# Minibinder mutations against a Paracoccaceae methyltransferase domain-containing protein

The target was a methyltransferase domain-containing protein from Paracoccaceae.

Target sequence: MRRLSLLPSRRITSEPAVRSLYARAALGWQAGIERIGYTEAYNNLARHALEAAPLDQAAQVLDAGAGTGALSTAFARNTPFHCSYDLLDLSPEMLAQATTAVSANTRQITGAIGTATLPHQSYDRVLCGHVIEHCADAQAALNWLFDHLKPGGQAIFAISKPHWCTALLRWKYGNAAFTPAVVDQMLTIAGFTNITILPHPSGPPSRLSCGYLATRAF

Starting binder: MTKEEKIIDYIEIALSILEQASKNLKELYEENKGKDPLTVLEILKKEYKDFSKAFGKFLDEIIEEFKKED

A model of the two together, with the target as the first chain:
């Protein structure tokens, strides 16, 4: 059904105040979705990622669209190494929360995927949880994430998939959703290899989202 | 676009969401069909109820917006 990906945005005549209201509603809706079991889903994803690509020393980690820091927190809990976390998000308020939650060596970066000025090929690990579906150009975002991963590095994703909840989120907030087959294709186009599709093990996350591991080859 | 063309686009959006919900109910049935049949029916009923409430609000918002434009 191609029309879901091409749906016109809801136009709102009282532009600044109403946009701000919808932006706040979107943040509250995402936080609610995150509470419905993503702590365990992210822990499972991080554990599999570190089993597939174990660390032998402290790593440089980029959390792109860090939000509340949930994916970085899960990653940090699954390794004994004290990694360094660059937390990238548009919202300074979210970065403040993420810094507290991760409770590790962190640096806050206010910026966007695709435009933030960060060193290329500088991260051992890239984490990106429920961010790609908000990007205007998902492929460009994935290309950007690939460019910032070191050769031999691993990227870890959680990305929304098609569901009536995600279709309504698209109407209300502009969120996209991608099937695992489409995500695999986009990751391949971006240059990633060794792509692993990791369904979340249970609960609402398993219906609404999917995890992915991917590698930048040496 | 004309007002009428916009309303037709939203009707098509609504129909596509209904189709997605039907697919999701079928998936939910397949995930649960090994359970007691009455339990499966209750699971499907809850999902439909949650969908129907959200979908009704979606339609209400569209209808109210086009009534304000008059």

All structures and binding changes described here were computed, and none was confirmed by measurement.

## Round 1: Q20R

The mutation was Q20R, and its predicted effect was a looser hold on the target. Binder Q20, in helix 1, had rested against target loop residues P162 and H163. The longer, positive arginine kept both and reached W164, but the pose shifted, so the extra contact may have cost fit elsewhere. The starting design remained the running best.

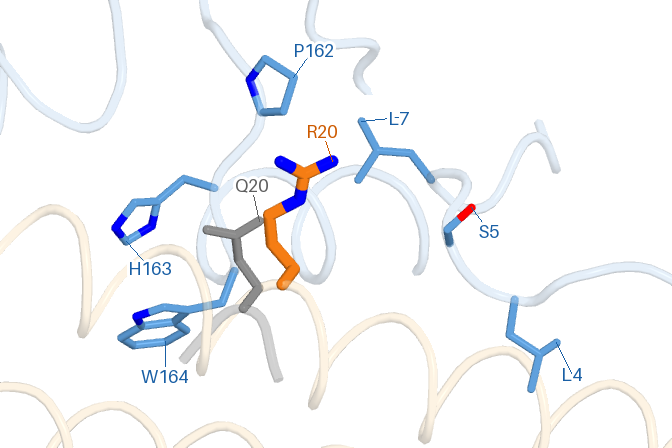
Q20R near target P162, H163 and W164, with the old side chain gray, the new one orange and target residues blue. Each close-up shows one of several predicted models, with close polar atoms joined by dashes; the text goes by what most predictions agree on, which may be fewer bonds.

## Round 2: N24D and F58M

Calculations indicated that N24D with F58M favored complex formation. In helix 1, D24 packed against target H163 and W164 and hydrogen-bonded to the W164 backbone, as N24 had. In helix 2, M58 took over phenylalanine's contacts with target L168 and W171. Aspartate may accept the hydrogen bond more strongly, or flexible methionine may fit better, but neither mutation was tested alone. Both entered the running best.

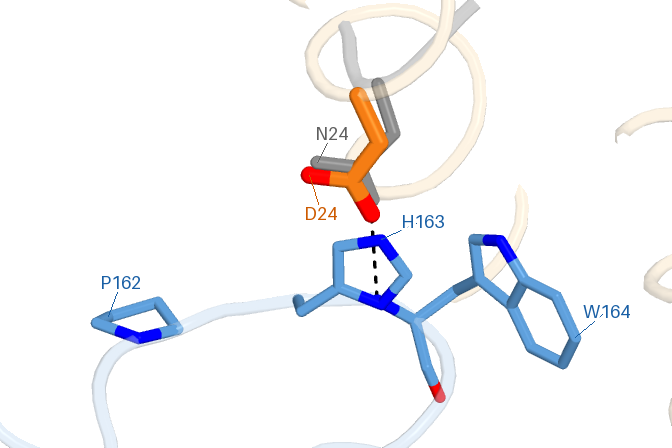
N24D beside target P162, H163 and W164.

## Round 3: Q20R and I62V

With Q20R and I62V applied, predicted binding was reduced. R20 again added target W164 to its contacts, and the pose again shifted. The smaller V62, in helix 2, still touched target W171, although binder E61 no longer did. Q20R had already fared worse alone, so valine's share was unclear. Neither was kept.

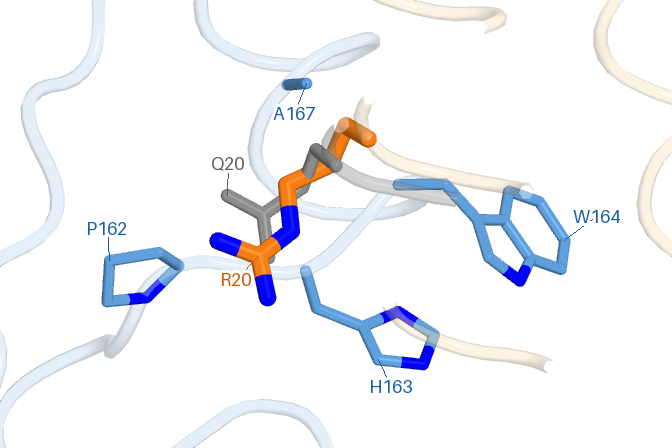
Q20R with target P162, H163, W164 and A167.

## Round 4: E47M

The change was E47M, and the modelled hold became far looser. Binder E47, in helix 2, had packed against and hydrogen-bonded to target W164 while forming a salt bridge with R207. The variant could not be placed reliably on the target, probably because methionine cannot replace a carboxylate's polar bonds. E47 stayed.

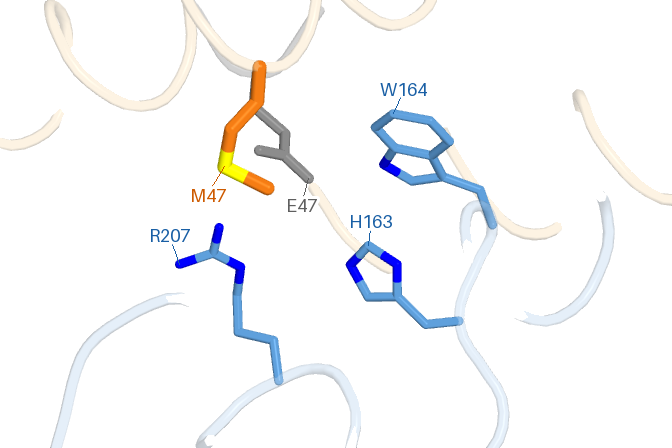
E47M laid onto the earlier design's pose, near target H163, W164 and R207.

## Round 5: T39E

Calculations indicated that T39E was about neutral toward complex formation. Neither threonine nor glutamate at this helix 2 position touched the target consistently, so the new charge had no evident partner. The running best was unchanged.

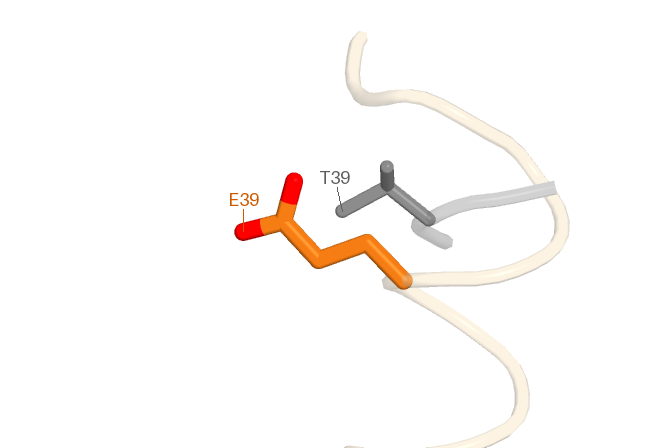
T39E, with no target residue close enough to draw.

## Round 6: L28Q and E31D

With L28Q and E31D applied, predicted binding was roughly maintained. Both helix 1 residues had only grazed target R207. Q28 still did, while the shorter D31 lost contact, suggesting that this edge contributed little. Neither was adopted.

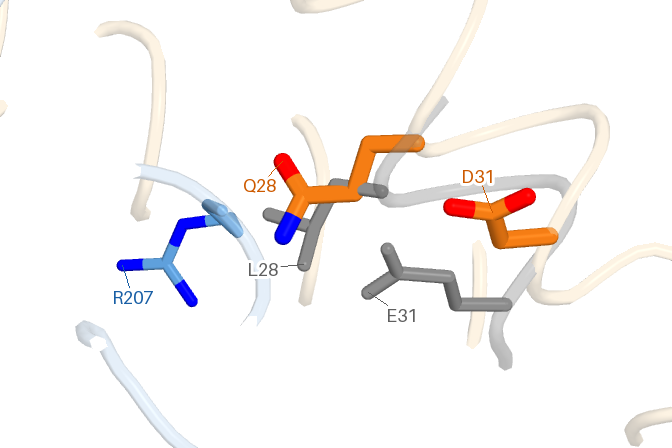
L28Q and E31D near target R207.

## Round 7: E61Y

The mutation was E61Y, and the predicted hold was neither clearly tighter nor looser. Binder E61, in helix 2, had lain against target W171 and formed a salt bridge with K172. Tyrosine kept only the W171 contact, in a shifted pose. Either the bridge mattered little or the new packing compensated. E61 was retained.

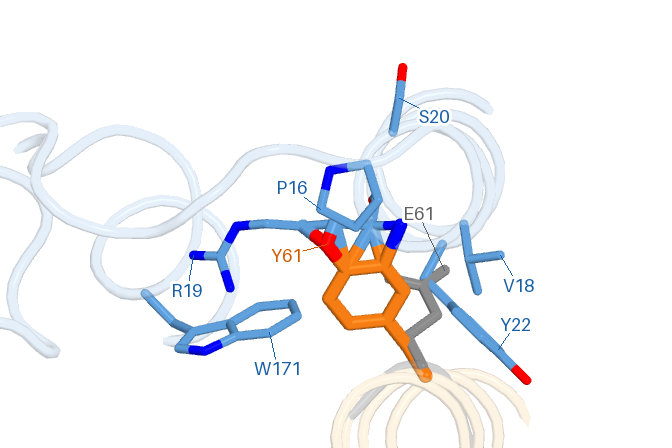
E61Y near target P16, V18, R19, S20, Y22 and W171, with the old binder laid onto the new pose.

## Round 8: L15F

In the calculations, L15F had little effect on complex formation. Leucine at this helix 1 position had no lasting contact with the target, and the larger ring found none either. The mutation was set aside.

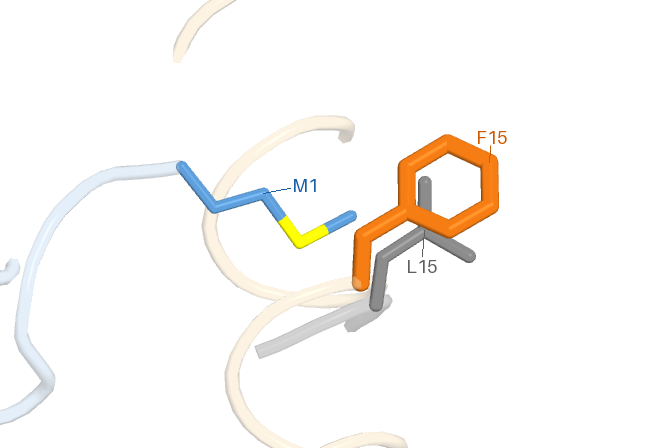
L15F with target M1.

## Round 9: E12Q

With E12Q applied, binding was expected to stay about the same. Glutamate and glutamine at this helix 1 position both just brushed target R2, so the charge apparently did little there. The running best kept E12.

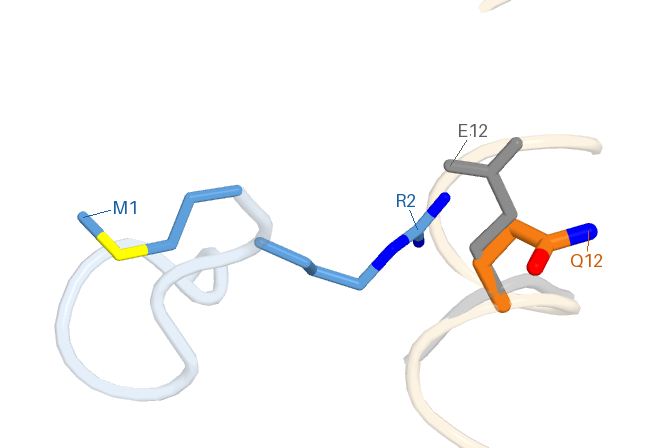
E12Q near target M1 and R2.

## Round 10: D24I and E27D

The changes were D24I and E27D, and the computed hold was much looser. No dependable pose emerged. Binder D24 had packed against target H163 and W164 and bonded to the W164 backbone, whereas E27, further along helix 1, had no regular contact. Branched, nonpolar isoleucine cannot make that hydrogen bond, so D24I was the likelier cause, though it was not isolated. Both were dropped.

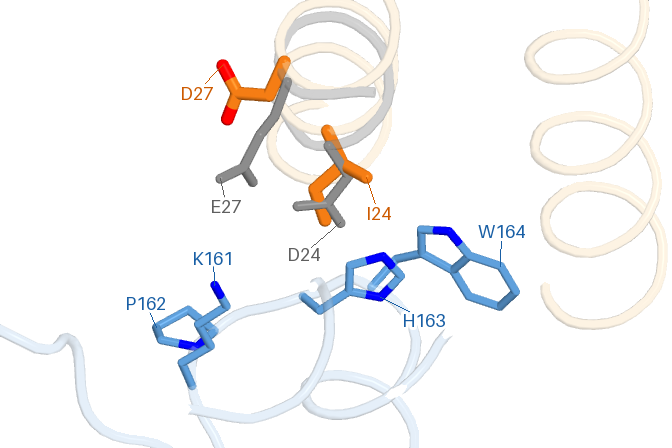
D24I and E27D laid onto the earlier design's pose, near target K161, P162, H163 and W164.

## Round 11: I13D and D24F

Calculations indicated that I13D with D24F strongly disfavored complex formation. Again, no reliable pose was found. I13D put a charge where helix 1 had packed against target L7, and D24F replaced the hydrogen-bonding side chain beside target W164 with a bulky ring. Either could have been responsible, and neither was kept.

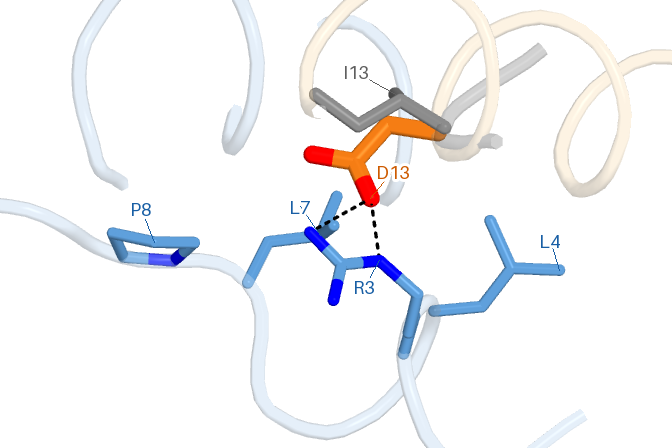
I13D with target R3, L4, L7 and P8.

## Round 12: F51P

With F51P applied, predicted binding was sharply reduced. Binder F51 had packed against target W164, and the variant had no trustworthy pose. Proline removed the aromatic ring and, lacking a backbone NH, probably disrupted helix 2 as well. F51 stayed.

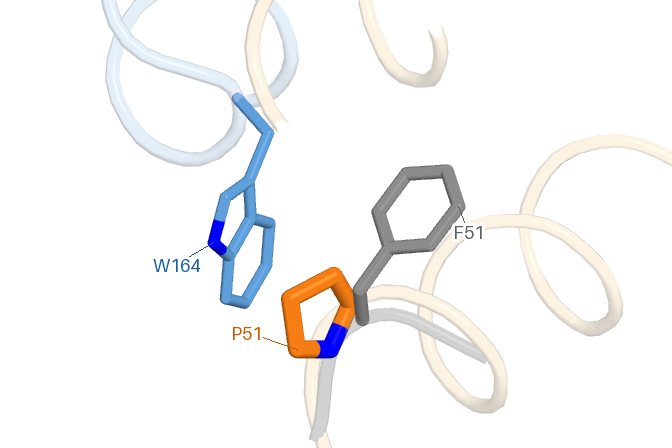
F51P beside target W164.

## Round 13: Y10E

The mutation was Y10E, and the predicted hold was tighter. Binder Y10, in helix 1, had simply packed against target W171. Glutamate instead hydrogen-bonded to W171 and formed a salt bridge with the target's R10. Binder I13 also traded its contact with target L7 for one with W171. A carboxylate likely suited this spot because it could engage both arginine and the tryptophan's ring NH. Y10E joined N24D and F58M in the running best.

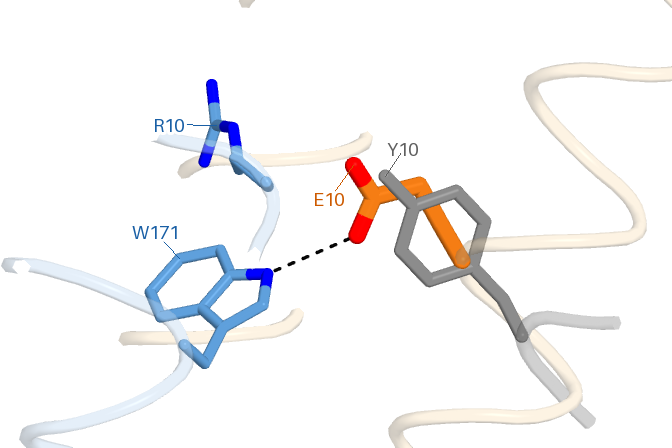
Y10E with target R10 and W171.

## Round 14: Q20E

Calculations indicated that Q20E disfavored complex formation. The pose shifted, and binder residue 20 exchanged target P162 and H163 for W164. Glutamate is nearly glutamine's shape, which suggested that the neutral amide mattered. Q20 was retained.

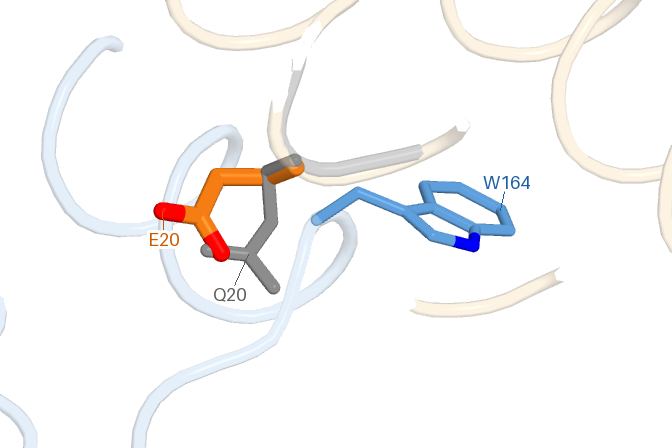
Q20E near target W164, with the old binder laid onto the new pose.

## Round 15: A21K

With A21K applied, modelled binding was greatly reduced. Binder A21, in helix 1, had sat against target W164. In the shifted pose, lysine lacked that contact and lay near the like charge of target K172, while binder Q20 lost target P162. Crowding and repulsion were both plausible causes. A21 stayed.

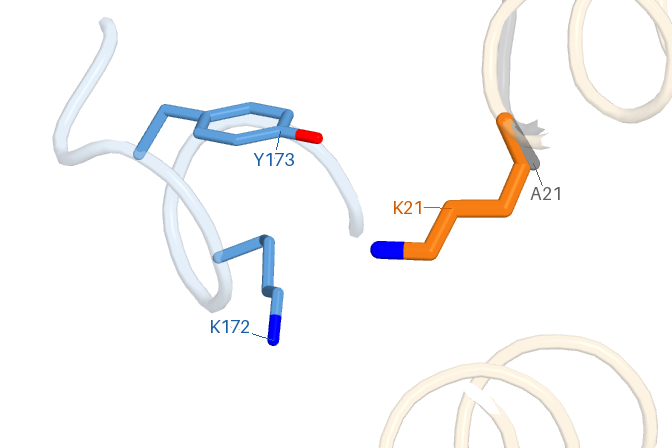
A21K near target K172 and Y173, with the old binder laid onto the new pose.

## Round 16: Q20V and E47D

The changes were Q20V and E47D, and the predicted hold was far looser. V20 touched target H163 and W164 but gave up P162. D47 kept the hydrogen bond to target W164 but lost both its packing there and the R207 salt bridge, presumably for lack of reach. The two effects could not be separated, and both mutations were discarded.

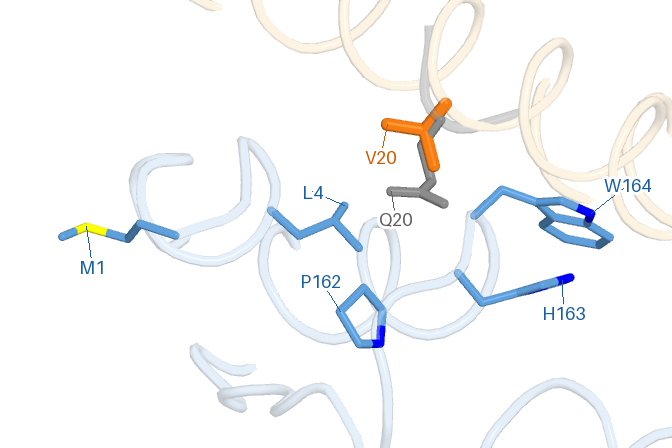
Q20V with target M1, L4, P162, H163 and W164.

## Round 17: Q20F

In the calculations, Q20F disfavored complex formation. Phenylalanine packed against target P162 and H163 just as glutamine had, so the contacts did not explain the decline. The running best kept Q20.

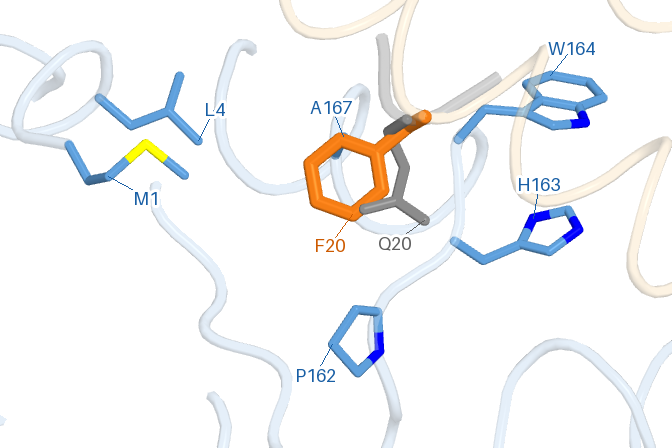
Q20F with target M1, L4, P162, H163, W164 and A167.

## The final design

The best design overall carried Y10E, N24D and F58M. Its interface was modelled with confidence, and it was predicted to bind far better than the start.

Final binder: MTKEEKIIDEIEIALSILEQASKDLKELYEENKGKDPLTVLEILKKEYKDFSKAFGKMLDEIIEEFKKED

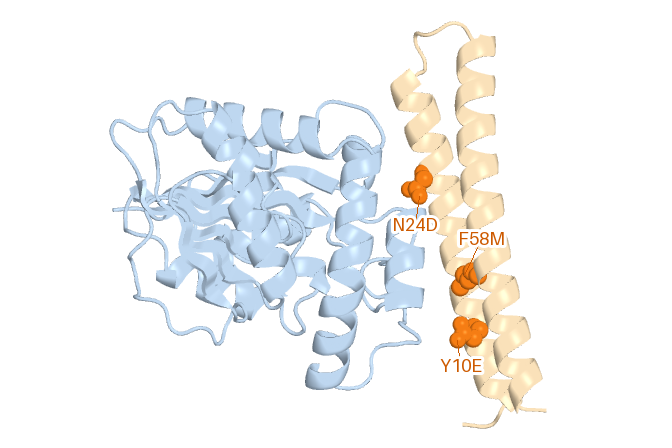
The final complex, with the target pale blue, the binder pale orange and side chains differing from the start as orange spheres.

## What the predictions favored

The predictions favored a binder built around two target tryptophans. At W164, that meant a small residue at binder position 21, a small hydrogen-bonding one at 24, aromatic F51, and a glutamate at 47 long enough to reach target R207. Binder D50 and A54 completed the packing. Against the neighboring target P162 and H163, glutamine at 20 outperformed arginine, glutamate and phenylalanine.

Around target W171, the favored design combined nonpolar packing with acidic side chains. Binder I13, M58 and I62 lay against the ring, with I17 on nearby target A167 and L168. Binder E10 hydrogen-bonded to W171 and, like binder E65, paired with target R10.

Predicted binding changed little with the mutations tried at binder positions 12, 15, 28, 31, 39 and 61. The predictions argued against lysine at 21, proline at 51 and losing the carboxylate at 47. On the evidence of paired mutations only, they also discouraged shortening 47, placing a large nonpolar residue at 24 or charging 13.